# Side-chain swaps in a nanobody against barstar

The target is barstar (barnase inhibitor) from Streptomyces.

Target sequence: MTEPAPHRLDLTGVRDRDALLRRCAEDLGFPDYFGHNWDALDDCLRDLMWWGEPPAVGWVIAVRGWDELCRELPESARVLGEILADAATHWRNQGVPLTVTLDDDEPRPHH

Starting nanobody, numbered sequentially along the chain: DVQLVESGGGLVQPGGSLRLSCAASGFSISNYAMGWFRQAPGKEREFIGAILVSIDLTYYEVSEKGRFTISRDNSKNTLYLQMNSLRPEDTAVYYCAATRTLDPGGEFEYWGQGTLVTVSS

Modelled complex:
């Protein structure tokens, strides 16, 4: 059973840069050769070969815990945000949308 | 509901300065990418820049030569565009926009109605 779904990145509870990089690798399925540094993260997000062919509507990374990360690790959040935005630009320039959504603090719920 | 309301547009002489405001309601800007766009008559809408408010990270279109500055005041839920050294070519309707994505070149979900800036010469 295979479901097309967003690639979820759950950053809740992350307390340091090493944990952040491990969570990225775990949640986004990075290959075993991932070097666990910012440059390696940037490279992997520009590659994504292990995700297979992009769907017609493009890829989605759904981030949970963004507000907490910004409070606990503001410098790491800035670097990760830059890398994610750069990756989205990279894929858009190749005709493949890569959308990164922030699932924290959703708009007001409707009853 | 979600609203973005631009203000501060008007007539200004070349070389002058103008500060635009964008008041947001229905959501907190702190978790959004907030952007400024403009559209001159007969031209396509043009990206000026954006801010990822949560990490205070700004992006600008390269062609602006540092004349424009994006800032915000989270306590007033308001985005600003400071425009200096204005030229007749800057005459346009200026739009504020917001999205929950980290794709600065991508589509924005919410748009204001725009405010007209006219630089006379």
């Amino acid at each position: 059973m295979t479901e097309p779904a967003p690639h979820r990145l759950d950053l809740t509870g992350v307390r340091d840069r090493d944990a952040l990089l491990r969570r990225c690798a775990e949640d986004l399925g990075f290959p075993d050769y991932f070097g666990h540094n910012w440059d390696a993260l940037d490279d992997c997000l520009r590659d994504l070969m292990w995700w297979g062919e992009p769907p017609a509507v493009g890829w989605v990374i759904a981030v949970r815990g963004w507000d907490e990360l910004c409070r606990e690790l503001p410098e790491s959040a800035r670097v990760l945000g830059e890398i994610l935005a750069d990756a989205a630009t990279h894929w858009r320039n190749q005709g493949v949308p890569l959308t990164v959504t922030l699932d924290d603090d959703e708009p007001r719920p409707h009853h | 509901d979600v609203q973005l309301v631009e203000s501060g547009g008007g007539l200004v002489q070349p070389g002058g300065s103008l500060r635009l405001s964008c008041a947001a309601s229905g959501f907190s800007i702190s978790n959004y990418a907030m952007g400024w766009f403009r559209q001159a008559p007969g031209k396509e809408r043009e990206f000026i820049g954006a801010i990822l408010v949560s990490i205070d990270l700004t992006y600008y279109e390269v062609s602006e030569k540092g004349r424009f500055t994006i800032s915000r005041d989270n306590s007033k839920n308001t985005l600003y565009l400071q425009m200096n050294s204005l030229r007749p070519e800057d005459t346009a309707v200026y739009y504020c926009a917001a999205t929950r994505t980290l794709d600065p070149g991508g589509e924005f979900e919410y748009w204001g109605q725009g405010t007209l800036v006219t630089v006379s010469s």

All structures and outcomes are computed rather than measured, so read each effect on binding as a prediction.

## 1. D56E

The binder's Asp56, in CDR2, makes a backbone hydrogen bond to target Arg78. Relative to the starting design, would D56E be expected to raise or lower binding?

Prediction: Neither; binding likely stays about the same. Glu56 holds no steady contact, while binder Arg100 now rests against target Asp104. The lost bond may be minor or compensated. The start remains the working design.

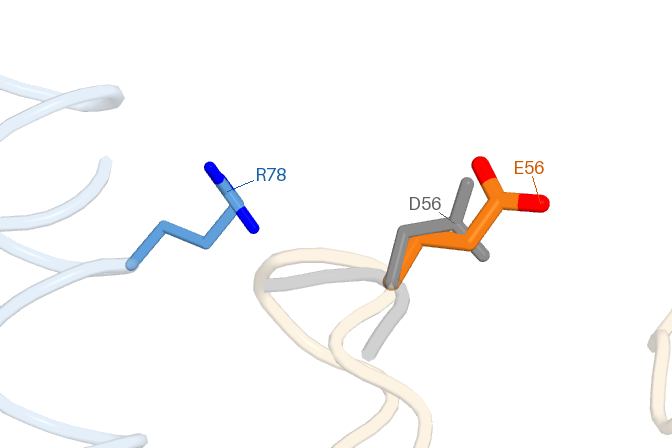
D56E near target Arg78, with the old side chain gray, the new one orange and target residues blue. Only one of the repeated predictions is pictured each time, with dashes for its possible hydrogen bonds; the text follows the consensus of the predictions, so the two can differ.

## 2. D103L

In CDR3, binder Asp103 lies against target Ala88 and forms a salt bridge with Arg92. Does D103L bring about stronger binding?

Prediction: No, modelled binding weakens. The mutant has no reliable pose to inspect, but leucine may lack the polarity this site prefers.

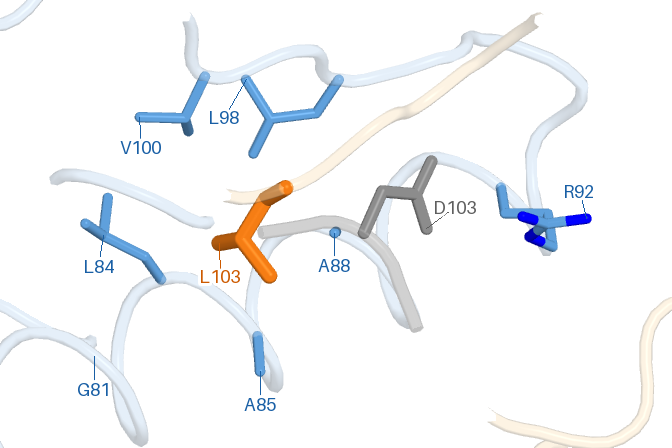
D103L near target Ala88, Arg92 and Val100.

## 3. I55T

Binder Ile55, in CDR2, nestles against target Trp66, Ala77 and Arg78, with a backbone hydrogen bond to the arginine. Should I55T be avoided?

Prediction: Yes, expected binding drops. The binder cannot be placed with confidence. Smaller, polar threonine probably covers this hydrophobic patch less well.

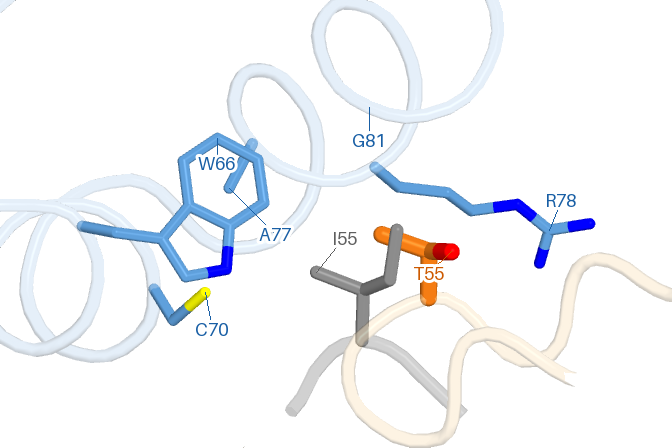
I55T beside target Trp66, Ala77 and Arg78.

## 4. R100V

Binder Arg100, in CDR3, is hydrogen-bonded backbone to backbone with target Leu102. What is the verdict on R100V?

Prediction: Detrimental, with the binding geometry left uncertain. Valine could make the same backbone bond, which suggests that arginine's reach or charge matters too.

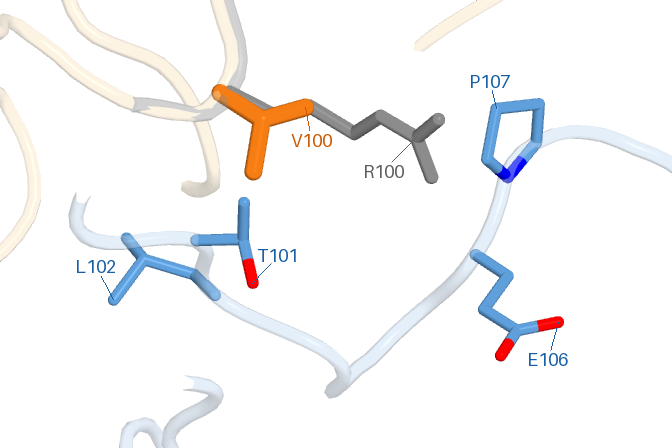
R100V laid onto the earlier design's pose, near target Thr101, Leu102 and Glu106.

## 5. N31G

Binder Asn31, in CDR1, only grazes target Asp67 and Leu102. Is the N31G mutant a weaker or stronger partner?

Prediction: Stronger, it appears. Gly31 just brushes target Leu102, but binder Arg100 now packs against that leucine and forms a salt bridge with target Asp67. Removing asparagine may let the arginine settle there. N31G enters the working design.

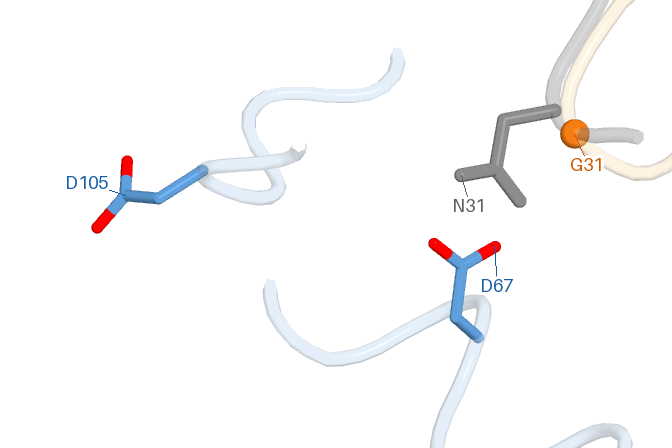
N31G near target Asp67 and Asp105.

## 6. S54W+R100L

Binder Ser54 hydrogen-bonds to target Trp66. Binder Arg100 has salt bridges to target Asp67 and Asp104, besides its packing and backbone bond with target Leu102. Does S54W+R100L leave affinity intact?

Prediction: No, predicted affinity drops sharply, and no trustworthy pose emerges. Leucine cannot form salt bridges and tryptophan may crowd the serine's site, but their effects cannot be separated.

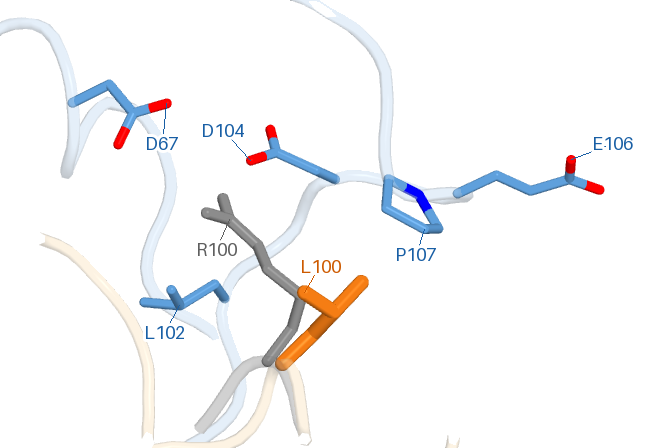
The R100L swap near target Asp67, Leu102 and Asp104.

## 7. D103L

With Gly31 in place, binder Asp103 rests on target Ala88. Would D103L be expected to raise or lower binding in this background?

Prediction: Lower it, most likely. The binder shifts, and Leu103 meets target Leu84, Ala85 and Val100, bonding backbone to backbone with the valine. Binder Arg100 loses its salt bridge to target Asp67 and its packing against target Leu102, perhaps outweighing the new hydrophobic contacts.

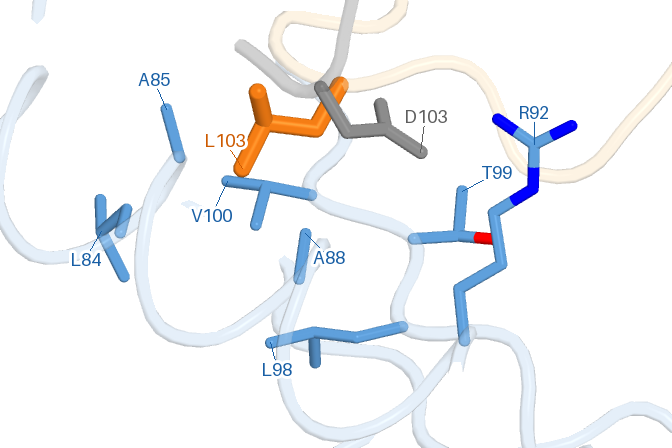
D103L among target Leu84, Ala85, Ala88 and Val100.

## 8. L57R

Binder Leu57, in CDR2, leans on target Glu82. Does L57R bring about stronger binding than that of the working design?

Prediction: Yes, much stronger binding is expected. Arg57 keeps that contact and adds salt bridges to target Glu82 and Asp86, while binder Thr101 gains a hydrogen bond to the backbone of target Val100. A long, positive side chain seems to complement this acidic helix face. The swap is kept.

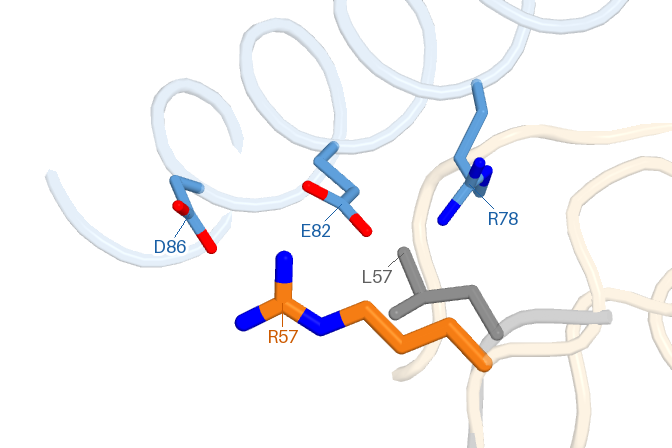
L57R with target Arg78, Glu82 and Asp86.

## 9. D103Y

Binder Asp103 now touches target Ala88 and pairs with Arg92. Should D103Y be avoided?

Prediction: Yes, computed binding falls steeply. Tyr103 only skims target Ala85 and Arg92. Binder Arg57 loses its salt bridge to target Glu82, and binder Thr101 its bond to target Val100. The ring is probably too bulky here.

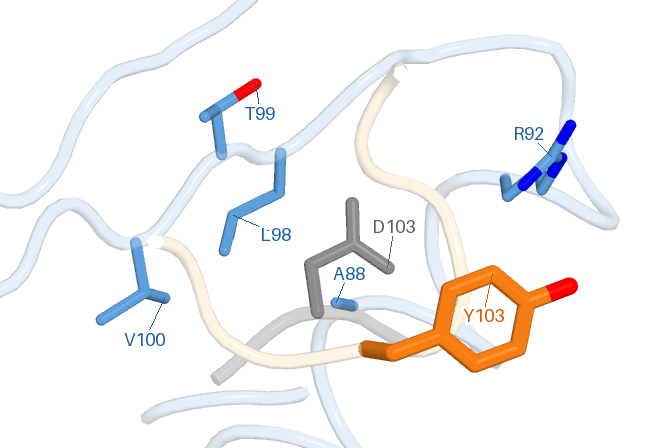
D103Y near target Ala88, Arg92 and Leu98.

## 10. Y32L+P104L

Binder Tyr32, in CDR1, has no lasting target contact, whereas Pro104, in CDR3, sits on target Ala85. What is the verdict on Y32L+P104L?

Prediction: Strongly detrimental, with no dependable pose. Proline may hold CDR3 in shape and tyrosine may support the loops, but neither swap can be blamed alone.

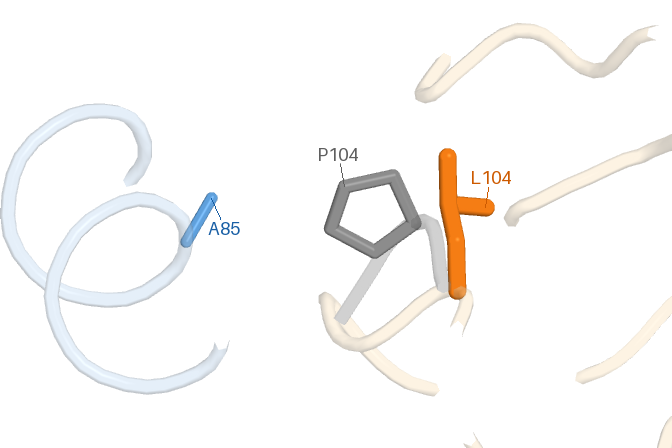
The P104L swap beside target Ala85.

## 11. E109Q

Binder Glu109, in CDR3, makes no consistent contact with the target. Is the E109Q mutant a weaker or stronger partner?

Prediction: Apparently neither. Gln109 is equally uninvolved, so this charge seems unimportant. The working design keeps glutamate.

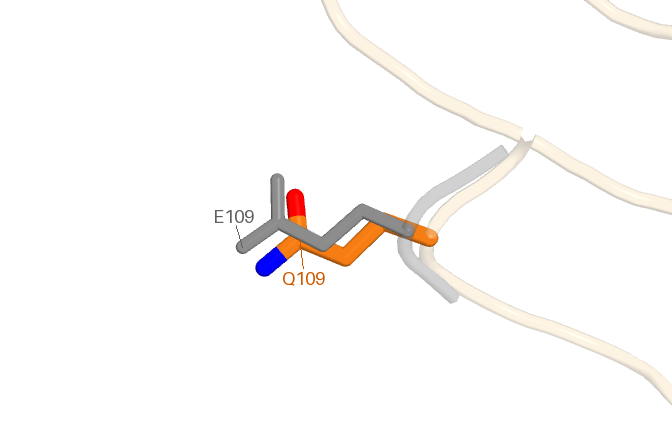
E109Q, with no target residue close enough to draw.

## 12. L102F

The binder's Leu102 fits against target Trp66, Leu84, Val100 and Leu102, and pairs its backbone with that of Val100. Does L102F leave affinity intact?

Prediction: No, modelled affinity drops greatly. Phe102 retains those contacts and reaches target Gly81, while binder Thr101 loses its bond to target Val100. The contacts hardly explain so large a loss; the rigid ring may fit poorly.

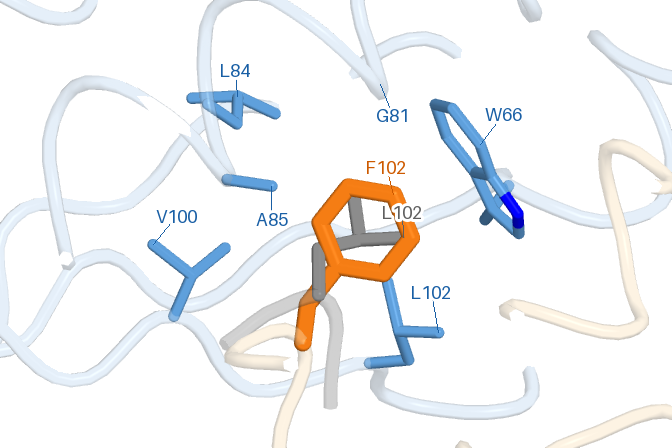
L102F among target Trp66, Gly81, Leu84, Val100 and Leu102.

## 13. G31K

Binder Gly31 scarcely reaches target Asp67 and Leu102. Relative to the working design, would G31K be expected to raise or lower binding?

Prediction: Raise it, most likely. Lys31 lies against target Asp67, although binder Thr101 loses its bond to target Val100. Positive charge near the aspartate may help, even without a salt bridge. Lys31 is carried forward.

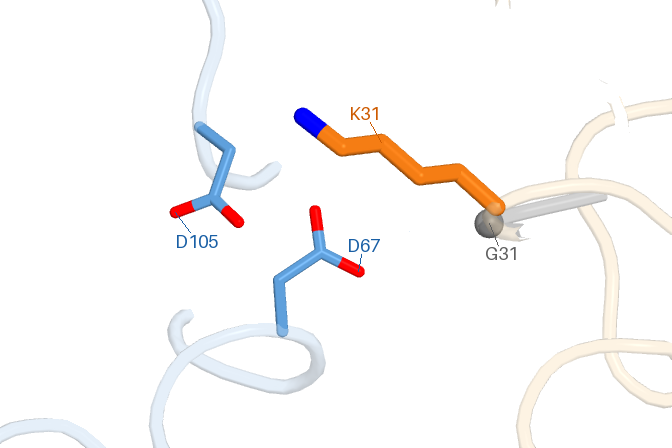
G31K near target Asp67 and Asp105.

## 14. D103E

Binder Asp103 still contacts target Ala88 and forms its salt bridge with Arg92. Does D103E bring about stronger binding?

Prediction: No, expected binding weakens severely. Glu103 makes only glancing contact with target Ala88, Arg92, Leu98 and Thr99, and binder Leu102 parts from target Trp66. With charge unchanged, the extra length is the likely problem.

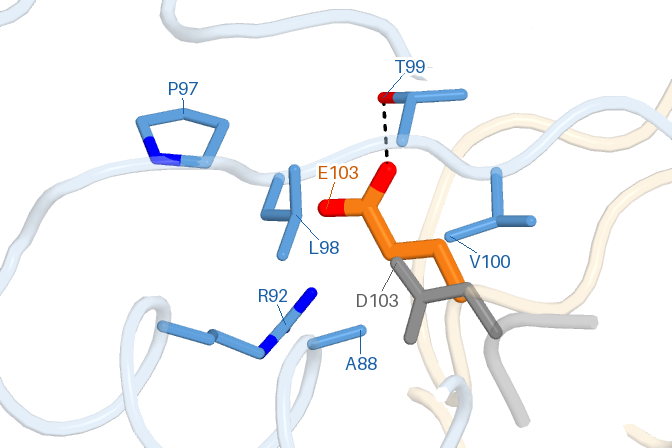
D103E near target Ala88, Arg92, Leu98 and Thr99.

## 15. T101I

The binder's Thr101 rests against the target's own Thr101, on a strand. Should T101I be avoided?

Prediction: Yes, predicted binding drops sharply. Ile101 meets target Thr99 instead, and binder Leu102 and Pro104 lose their packing against target Trp66 and Ala85, respectively. The larger, nonpolar side chain may unseat its CDR3 neighbours.

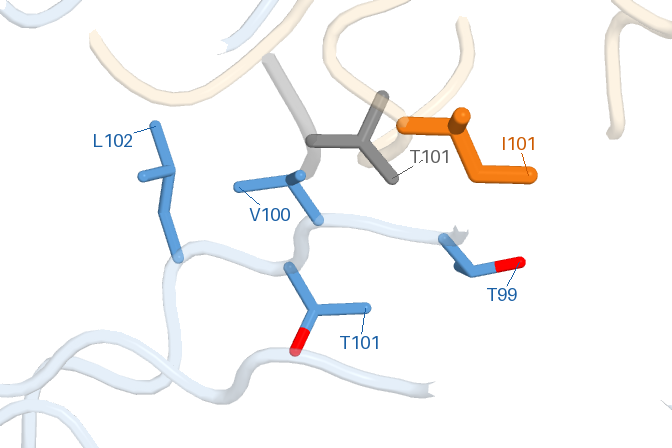
T101I along target Thr99, Val100, Thr101 and Leu102.

## 16. D103N+F108Y

Binder Asp103 engages target Ala88 and Arg92, while binder Phe108, also in CDR3, has no stable target contact. What is the verdict on D103N+F108Y?

Prediction: Beneficial. Asn103 gives up the salt bridge, hydrogen-bonds to the backbone of target Leu98 and Val100, and touches Thr99. Binder Tyr108 stays unengaged, and binder Ile55 loses a contact with target Glu82. Unlike aspartate, asparagine has a side chain that donates hydrogen bonds, which plausibly suits the strand, though neither swap is tested alone. Both join the working design.

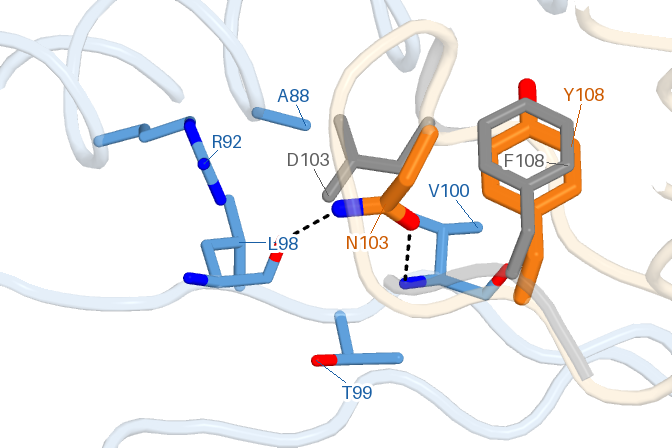
D103N+F108Y, with target Arg92, Leu98, Thr99 and Val100.

## 17. K31G

Binder Lys31 remains against target Asp67. Is the K31G mutant a weaker or stronger partner?

Prediction: Apparently neither. Gly31 lightly brushes target Asp67 and Leu102, and binder Ile55 regains contact with target Glu82. Lysine's earlier advantage seems to depend on the surrounding sequence. The working design retains Lys31.

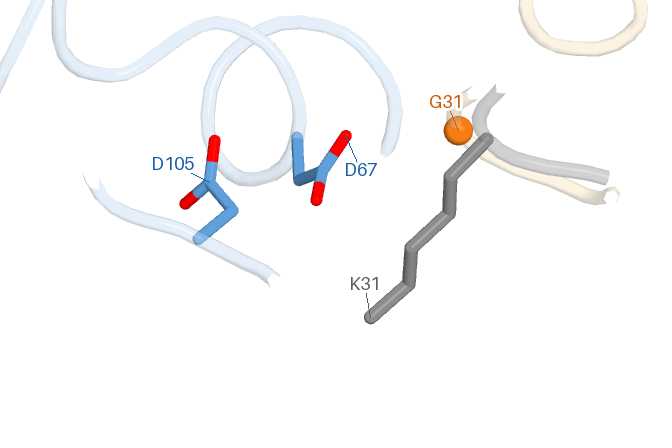
K31G near target Asp67 and Asp105.

## 18. I55P

Binder Ile55 sits against target Trp66, Arg78 and Gly81. Does I55P leave affinity intact?

Prediction: No, computed affinity falls steeply. The binder shifts, placing Pro55 on target Glu82 and binder Asn103 on target Ala88. Binder Ser54 loses its hydrogen bond to target Trp66, while binder Lys31 and Arg57 lose their packing against target Asp67 and Glu82, respectively. Proline's constrained backbone probably distorts CDR2.

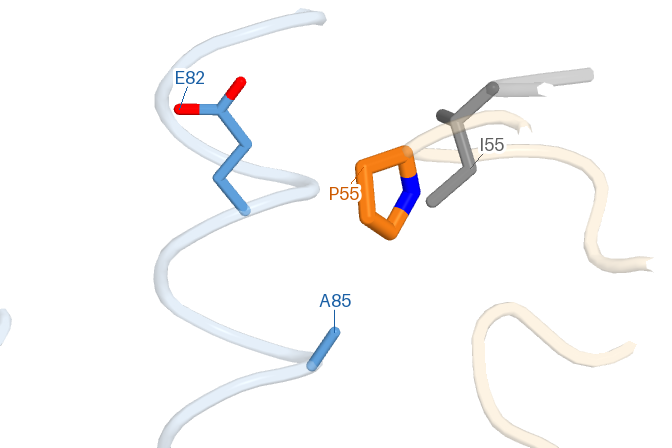
I55P near target Glu82 and Ala85, with the old binder laid onto the new pose.

## What this target wants from a binder

The best design is mutant 16, which carries N31K+L57R+D103N+F108Y and is predicted to bind far better than the start, with a confidently modelled interface.

Final sequence: DVQLVESGGGLVQPGGSLRLSCAASGFSISKYAMGWFRQAPGKEREFIGAILVSIDRTYYEVSEKGRFTISRDNSKNTLYLQMNSLRPEDTAVYYCAATRTLNPGGEYEYWGQGTLVTVSS

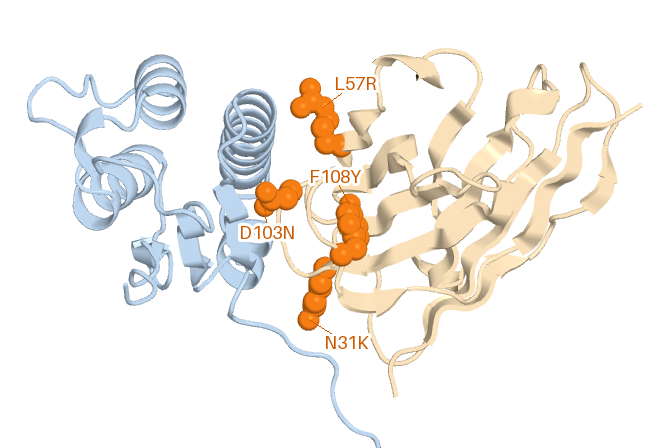
The final complex, with the target pale blue, the binder pale orange and side chains that differ from the start as orange spheres.

The predictions favor a CDR3 that pairs with the target strand from Leu98 to Leu102. On the binder, they favor arginine at 100 to reach target Asp67, compact threonine at 101, leucine at 102 for the hydrophobic patch around target Trp66 and Leu84, and proline at 104 against target Ala85. Binder position 103 suits a short, polar side chain: aspartate, or asparagine as tested alongside Tyr108.

In CDR2, they favor keeping Ser54 and hydrophobic Ile55 next to target Trp66, with positive Arg57 facing target Glu82 and Asp86. At binder position 31, lysine or glycine is preferred to asparagine. Conservative swaps at 56 and 109 matter little.

The predictions disfavor threonine or proline at binder position 55, valine at 100, isoleucine at 101, phenylalanine at 102, and leucine, tyrosine or glutamate at 103. S54W+R100L and Y32L+P104L also fare badly, though they are judged only as pairs.